A nanobody for a DUF4871 protein, edit by edit

The surface this nanobody covered was a patch of beta strands and neighboring loops on a DUF4871 domain-containing protein from Bacillaceae. It mixed aromatic and aliphatic side chains with several glutamates and an arginine.

Target sequence: MQNIDWEVSETFNSGSYVMRGLPEKIGLIDAPFKKSIVKKYMWHFWGDIPDGELTVLAIREGSNEIVPALIVPSPEEERFVWTYDSPGGPNNGADASLPSNMQLDKKGKWALLVYLGEKYFDNIVVEVN

Starting nanobody: QVQLQESGGGTVQPGGSLKLSCSAAPEITKSIKAMGWFRQAPGQEREFVAGILLSFGITYYADSVKGRFTISRDNAMNAVYLQMNSVKAEDTAVYYCAATPIGGSLRKAEEVSYWGQGTQVTVSS

This is the structural model for those sequences.
């Protein structure tokens, strides 16, 4: 298990956007996370970016449970998945980017543990209200 | 050809323990990303029990079994096990091994690409 610093990740500027994450490494365009609401979030990656699929493991502060956070639309209902396709090319000042829908079902601080090609890349801590 | 093979079902007393096993055929073991267990009681839909994200070793559970059941995998990731502890009458069901080669969470029956034949677990005194 990765050691998580439970401080909400900093904001920084890239391109015309404010992002939340770690400058020069990983970021989401900053947008609120609301309990149990599916929203689209734009991932951004910098530096030596492993090839492969995006996997997101989500864990809430104080919980032992790791859950999926990524959402894929379906005709009946949206469903959780662990893994999306590989990131695309440069965007918004980042070396790679990828949109994803996400949902987190409880209030509090959450760590989003990010893997690219099954290799740990970094994490972002967000507050869900 | 059987792609998933369960074993270990049987009768167990309330509060007892039982261990289920599932083996994946060699031709699918490199392509599957998650394995797990669903169960079906008479007159009900198949419901998710437990899953494991094979490459990461991450386990996840239905609320009804959290703290009582443990899913695990072997080192070659071609078998998974369900350790059922503190079993209750409501755990009586046919247990199905399930696997998917797609990056789905394996939380809904529609995400399953491979099913086992099922093994009966009966909780009775």
């Amino acid at each position: 298990m990765q050691n998580i610093d439970w401080e909400v990740s900093e904001t920084f500027n890239s391109g015309s956007y404010v992002m939340r994450g770690l400058p020069e490494k990983i970021g989401l365009i900053d947008a609120p996370f609301k309990k149990s609401i599916v929203k689209k979030y734009m991932w951004h990656f910098w530096g030596d970016i492993p090839d492969g699929e995006l996997t997101v493991l989500a864990i809430r502060e104080g919980s032992n449970e790791i859950v999926p956070a990524l959402i894929v639309p379906s005709p009946e209902e949206e469903r959780f998945v662990w893994t999306y396709d590989s990131p695309g090319g440069p965007n918004n000042g980042a070396d790679a980017s990828l949109p994803s829908n996400m949902q987190l079902d409880k209030k509090g601080k959450w760590a989003l543990l990010v893997y690219l090609g099954e290799k740990y890349f970094d994490n972002i801590v967000v507050e869900v209200n | 050809q059987v792609q998933l093979q369960e074993s270990g079902g049987g009768t167990v007393q309330p509060g007892g323990s039982l261990k289920l096993s599932c083996s994946a055929a060699p031709e699918i073991t490199k392509s599957i990303k998650a394995m797990g267990w669903f169960r079906q009681a008479p007159g009900q839909e198949r419901e998710f029990v437990a899953g494991i994200l094979l490459s990461f070793g991450i386990t996840y559970y239905a609320d009804s079994v959290k703290g009582r059941f443990t899913i695990s995998r072997d080192n070659a990731m071609n078998a998974v096990y369900l350790q059922m502890n503190s079993v209750k009458a409501e755990d009586t069901a046919v247990y199905y091994c399930a696997a998917t080669p797609i990056g789905g969470s394996l939380r809904k029956a529609e995400e399953v690409s491979y099913w086992g034949q099922g093994t009966q677990v009966t909780v009775s005194s």

Residues are numbered sequentially along each chain, without an antibody numbering scheme. Every gain, loss and unchanged result below is a computational estimate, as is every structure.

At the start, the binder's CDR2 lay against target residues T55, L57, I66, W82, Y115 and E118. Its CDR3 ran along the target's R79 to W82, with a backbone hydrogen bond from binder G103 to W82. A script chose the edits, and each candidate was compared with the baseline, the best design up to that point.

1. The first candidate combined F56I and I58L in CDR2. Binder F56 had rested on the target's T55, Y115 and E118, and I58 on its L57 and I66. The predicted effect was positive, and both edits entered the baseline. I56 traded T55 for target L57, while L58 kept its predecessor's partners and also reached W82. A better fit to this nonpolar patch may have outweighed the polar links lost at binder S55, K66 and S105, though neither edit can be credited alone.

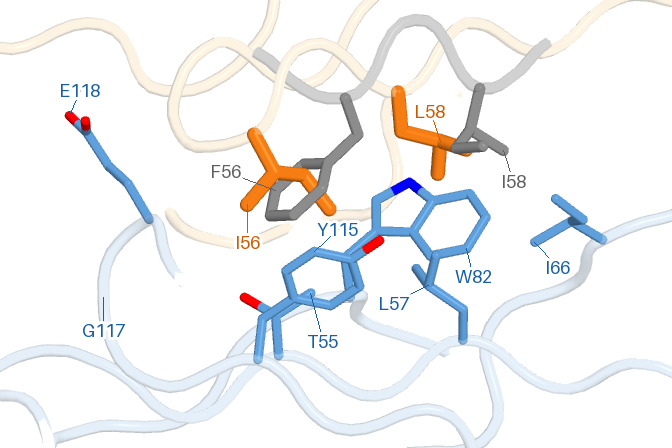
F56I and I58L near target L57, I66, W82 and Y115, with old side chains in gray, new ones in orange and target residues in blue. Throughout, dashed lines are the polar contacts of just the one model drawn; the description keeps to bonds found in a majority of the models.

2. I56T in CDR2 was paired with G104Y in CDR3. Binder I56 had sat against target L57, Y115 and E118, while G104 only grazed V81 and W82. This candidate ranked far lower, and the model could not place it reliably. Threonine may have been too polar for its surroundings, or tyrosine too bulky for a spot beside the backbone hydrogen bond.

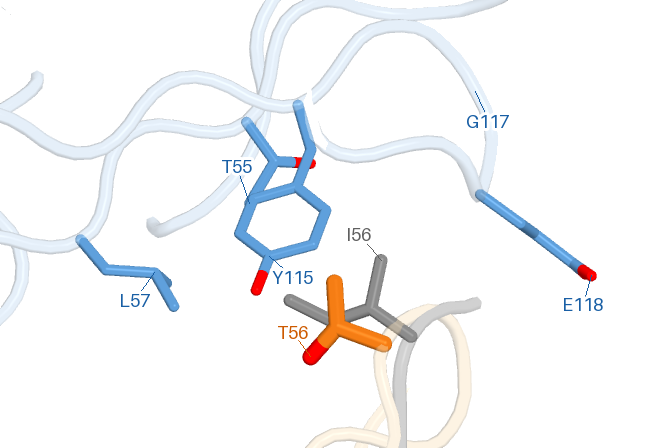
I56T beside target T55, L57, Y115 and E118.

3. S55R changed a CDR2 serine that only brushed the target's T55 and E118. Predicted binding was weaker. Yet the arginine formed salt bridges with target E53 and E118 and leaned on G117, and CDR3 gained polar links to R79 and E65. These contacts do not explain the loss, although exposed salt bridges often repay little of the cost of shedding water and immobilizing a long side chain.

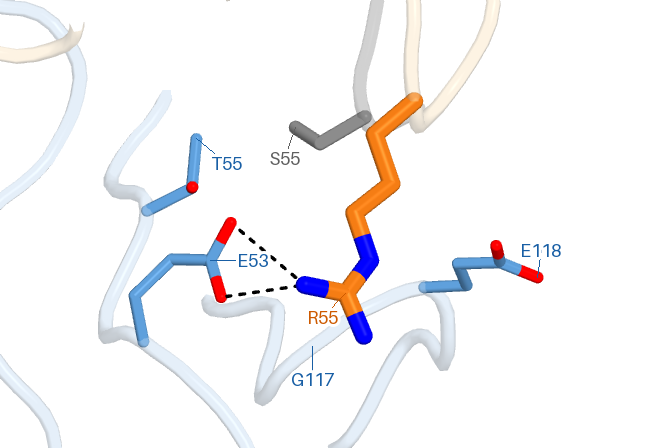
S55R with target E53, G117 and E118.

4. Y60T and E110I came together. In CDR2, Y60 had leaned on target W82; in CDR3, E110 had sat near the like charge of target E77. The predicted effect was neutral, and the baseline stayed. T60 still met W82, and I110 made only glancing contact with E77 and R79. Binder G103 gained a backbone hydrogen bond to target T83, while S105 lost one to W82. Position 60 apparently did not require a ring, though relief of the charge repulsion could have masked a cost.

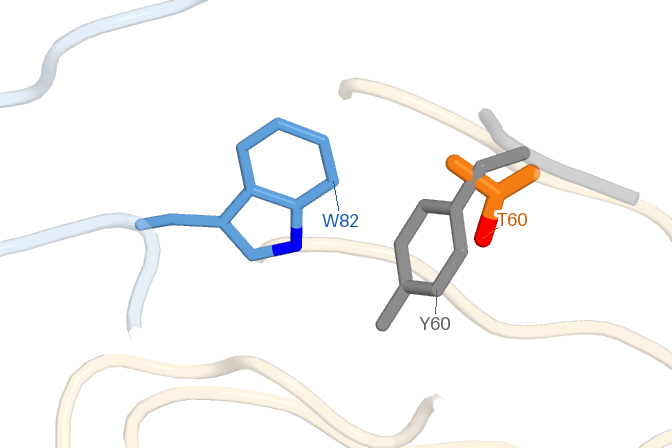
Y60T next to target W82.

5. K33Q replaced the CDR1 lysine that formed a salt bridge with target E53. By the model, this candidate was less likely to bind. The neutral glutamine lost the bridge and merely skimmed target W82 and T83. As the only edit, it suggested that this particular charge pair was worth keeping.

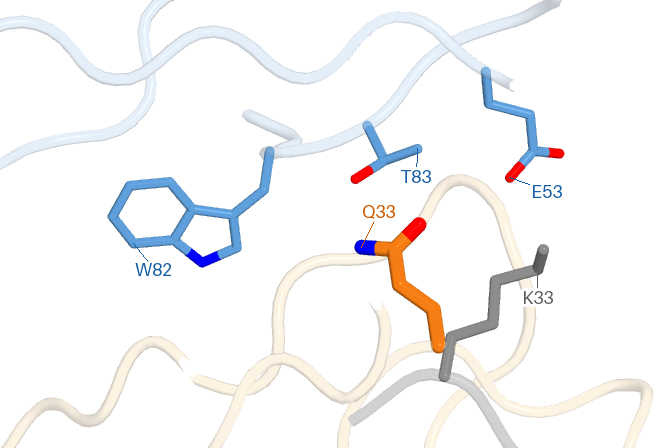
K33Q among target E53, W82 and T83.

6. L58I and Y60G both fell in CDR2, where L58 had touched target L57, I66 and W82, and Y60 had also met W82. The result was a large predicted loss, with no dependable binding geometry. Isoleucine had already served at 58 in the starting design, which casts more suspicion on glycine, since it has no side chain to offer W82. Together, the edits may have left that tryptophan poorly covered.

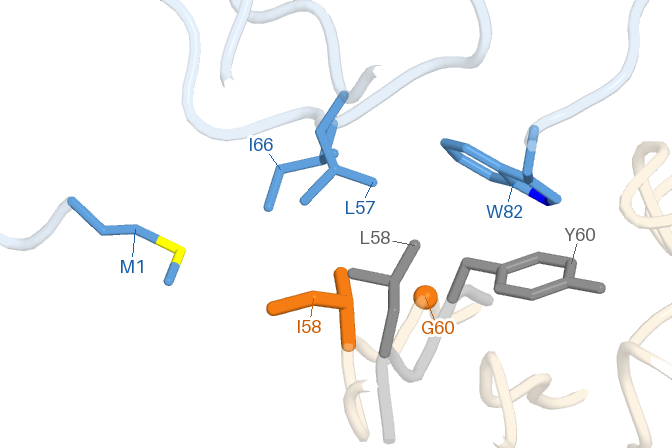
L58I and Y60G around target L57, I66 and W82.

7. L58F in CDR2 arrived with S105Y in CDR3. Binder L58 had contacted target L57, I66 and W82, and S105 had made a backbone hydrogen bond with W82. Predicted binding was stronger, and this became the baseline. F58 kept the leucine's partners, while Y105 spread across target P68, F80, V81 and W82. Binder G103 added a backbone hydrogen bond to T83, and R107 left P68. The rings plausibly buried more nonpolar surface, but their separate contributions were unresolved.

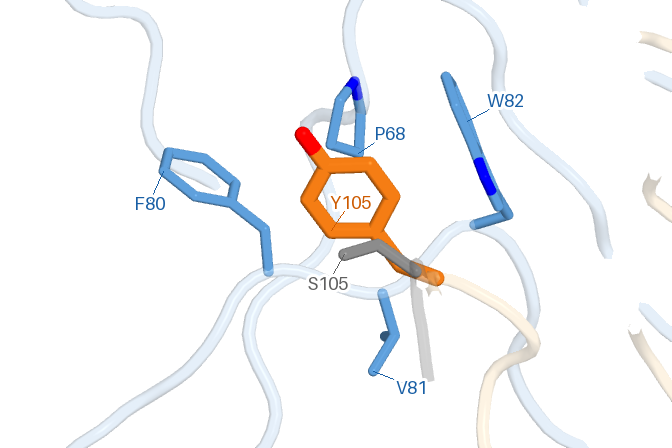
S105Y alongside target P68, F80, V81 and W82.

8. K33T in CDR1 was combined with S55Y in CDR2. The lysine had paired with target E53, and the serine had lightly touched G117 and E118. The predicted effect was strongly negative, and no convincing complex emerged. Losing the salt bridge probably contributed, as with K33Q, and tyrosine may have crowded a position where arginine had also ranked lower.

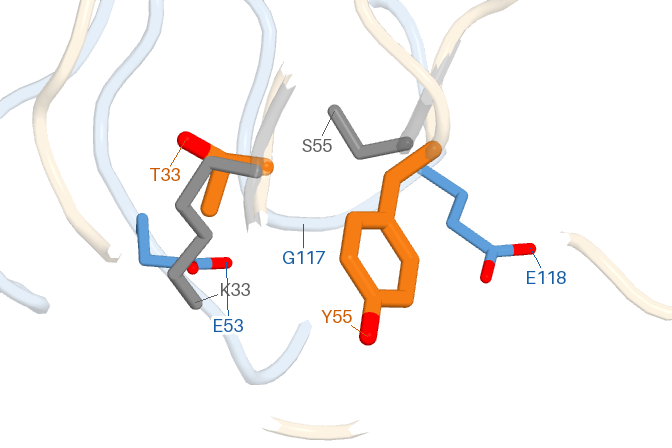
S55Y and K33T laid onto the earlier design's pose, near target E53, G117 and E118.

9. L53Y and Y60H altered CDR2 residues that both pressed against target W82. The candidate was much less likely to bind, by the model, which found no trustworthy placement. A larger side chain at 53 or a more polar ring at 60 could have spoiled the fit around the tryptophan.

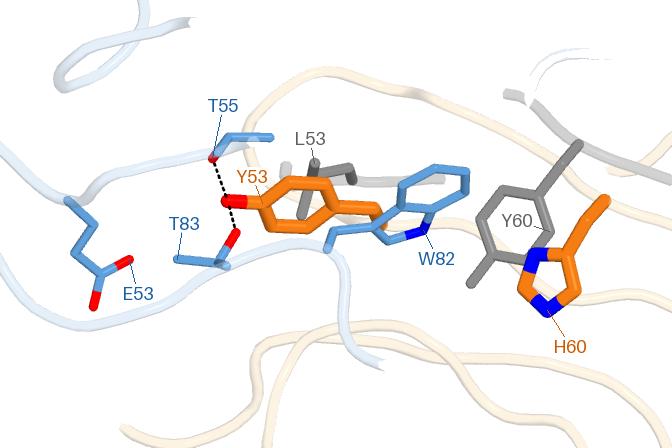
L53Y and Y60H with target E53, T55, W82 and T83.

10. I56Y and F58D were made together in CDR2. Binder I56 had lain against target Y115 and E118, and F58 against L57, I66 and W82. Predicted binding was far weaker, and the docked arrangement was uncertain. Burying aspartate's charge among nonpolar groups seems the likelier problem, especially as position 56 had held a ring at the start, but the tyrosine cannot be cleared.

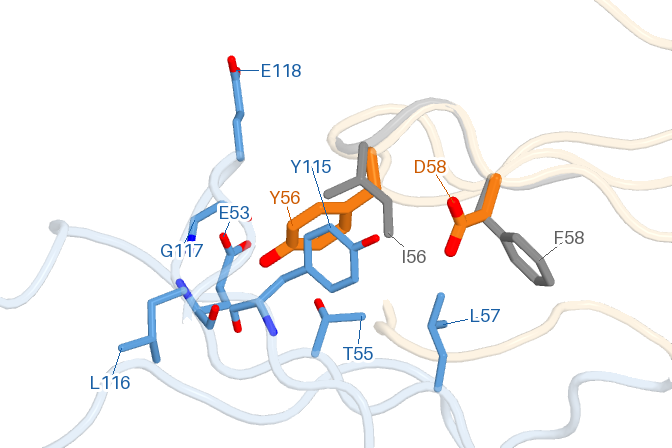
I56Y and F58D laid onto the earlier design's pose, near target T55, L57, Y115 and E118.

11. F58L in CDR2 accompanied G104K in CDR3. The phenylalanine had covered target L57, I66 and W82, while the glycine had only just reached W82. A large predicted loss followed, without a reliable model of the complex. Leucine had worked at 58 in an earlier baseline, so the long, charged lysine is the stronger suspect, perhaps because it lacked room.

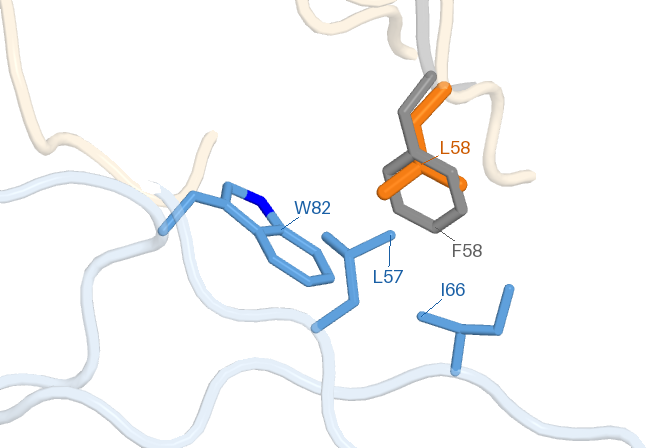
F58L facing target L57, I66 and W82.

12. G104P and E111Q were both CDR3 edits, at residues making only faint contact with target W82 and R79, respectively. This candidate ranked lower. P104 skimmed target F80, V81 and W82, and Q111 settled against R79. Proline may have restricted a backbone that needed glycine's freedom, while glutamine gave up a charge complementary to the arginine.

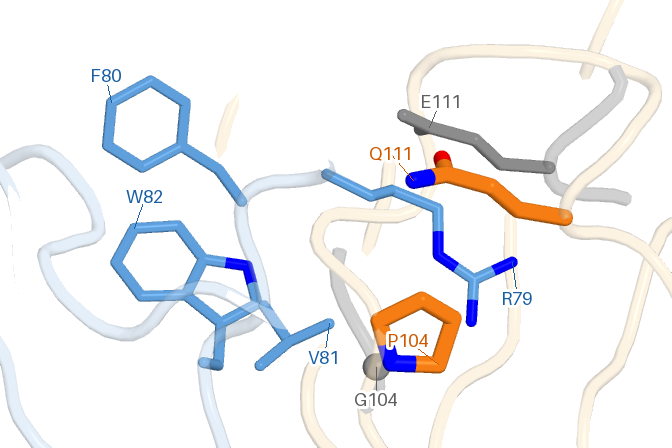
G104P and E111Q near target R79, F80, V81 and W82.

13. L53N and I56V changed CDR2, where L53 had met target W82 and I56 had met Y115 and E118. The predicted effect was negative. N53 stayed on W82 and hydrogen-bonded to target T83, while V56 touched T55 and Y115. Binder S55 and E111 also gained hydrogen bonds, to target E53 and R79. These additions perhaps failed to compensate for reduced nonpolar bulk at the edited positions.

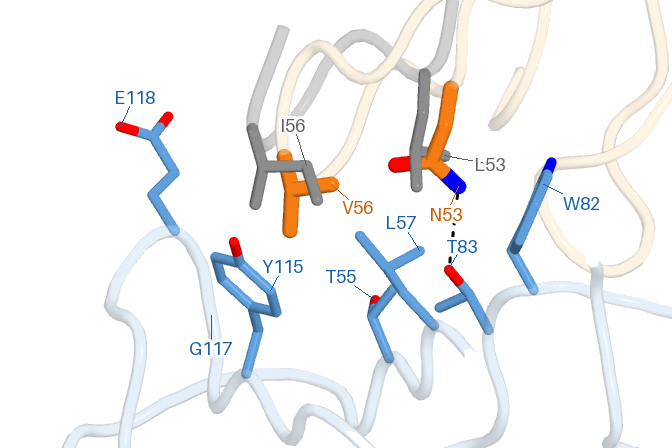
I56V and L53N beside target T55, W82, T83 and Y115.

14. Y105D replaced the CDR3 tyrosine lying across target P68, F80, V81 and W82. The model gave a predicted gain, and the edit joined the baseline. D105 retained only P68 and W82, and binder G103 lost its bond to T83. However, binder R107 now formed a salt bridge with target E65 and a hydrogen bond to the I66 backbone, while E111 paired with R79. The smaller, charged residue may have let the loop settle into these interactions. Evidently the tyrosine's broad contact was dispensable.

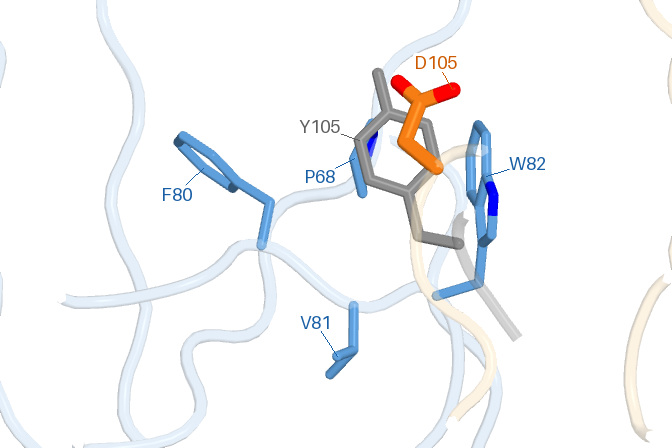
Y105D against target P68, F80, V81 and W82.

15. P101S and G104V both lay in CDR3. P101 had made no consistent contact with the target, and G104 had brushed its F80, V81 and W82. Predicted binding was weaker. S101 likewise found no steady partner, and V104 only grazed V81 and W82. The contacts reveal little, but either edit could have disturbed the loop's shape.

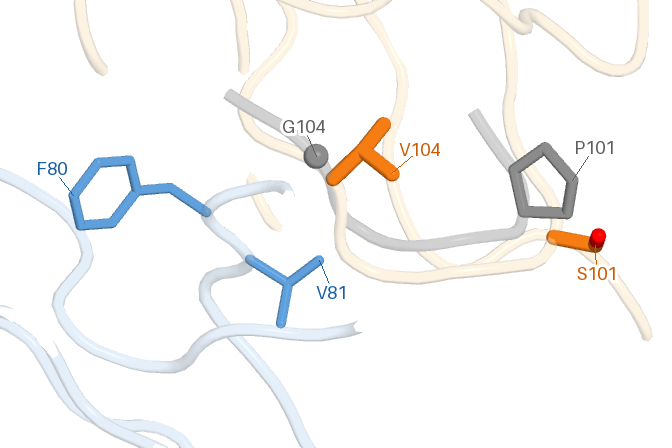
G104V and P101S, with target F80 and V81.

The best design was candidate 14, which carried F56I, I58F and S105D relative to the start. It ranked far higher than the starting nanobody, and its interface was predicted with confidence.

Final nanobody: QVQLQESGGGTVQPGGSLKLSCSAAPEITKSIKAMGWFRQAPGQEREFVAGILLSIGFTYYADSVKGRFTISRDNAMNAVYLQMNSVKAEDTAVYYCAATPIGGDLRKAEEVSYWGQGTQVTVSS

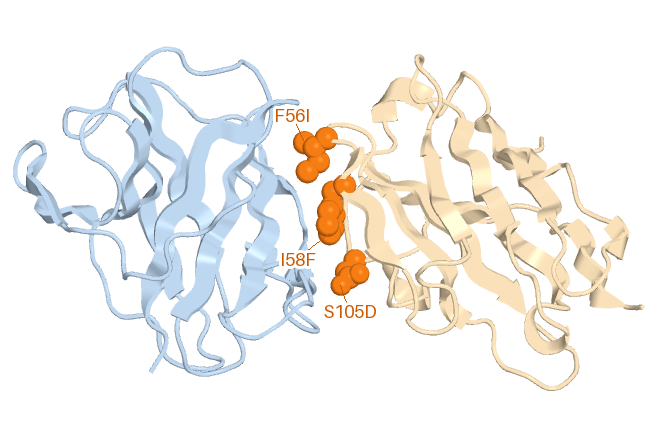
The whole final complex, with the target in pale blue, the binder in pale orange and side chains that differ from the start as orange spheres.

The predictions favor a binder that surrounds target W82 and covers the adjoining L57, I66 and Y115 with nonpolar side chains. In CDR2, that meant leucine at 53, isoleucine at 56, phenylalanine at 58 and tyrosine at 60, although threonine at 60 was tolerated in an earlier pairing. Around this core, they favor binder K33 opposite target E53, R107 opposite E65 and E111 opposite R79. In CDR3, G103 supplied the backbone hydrogen bond to W82, and aspartate at 105 outranked tyrosine.

The predictions argue against removing the charge at binder 33, enlarging S55, putting a charge at 58 or replacing G104. Every candidate that changed that glycine ranked lower, though each carried a second edit, and of these warnings only K33Q and S55R were tested alone. Extra contacts did not by themselves improve predicted binding at this site.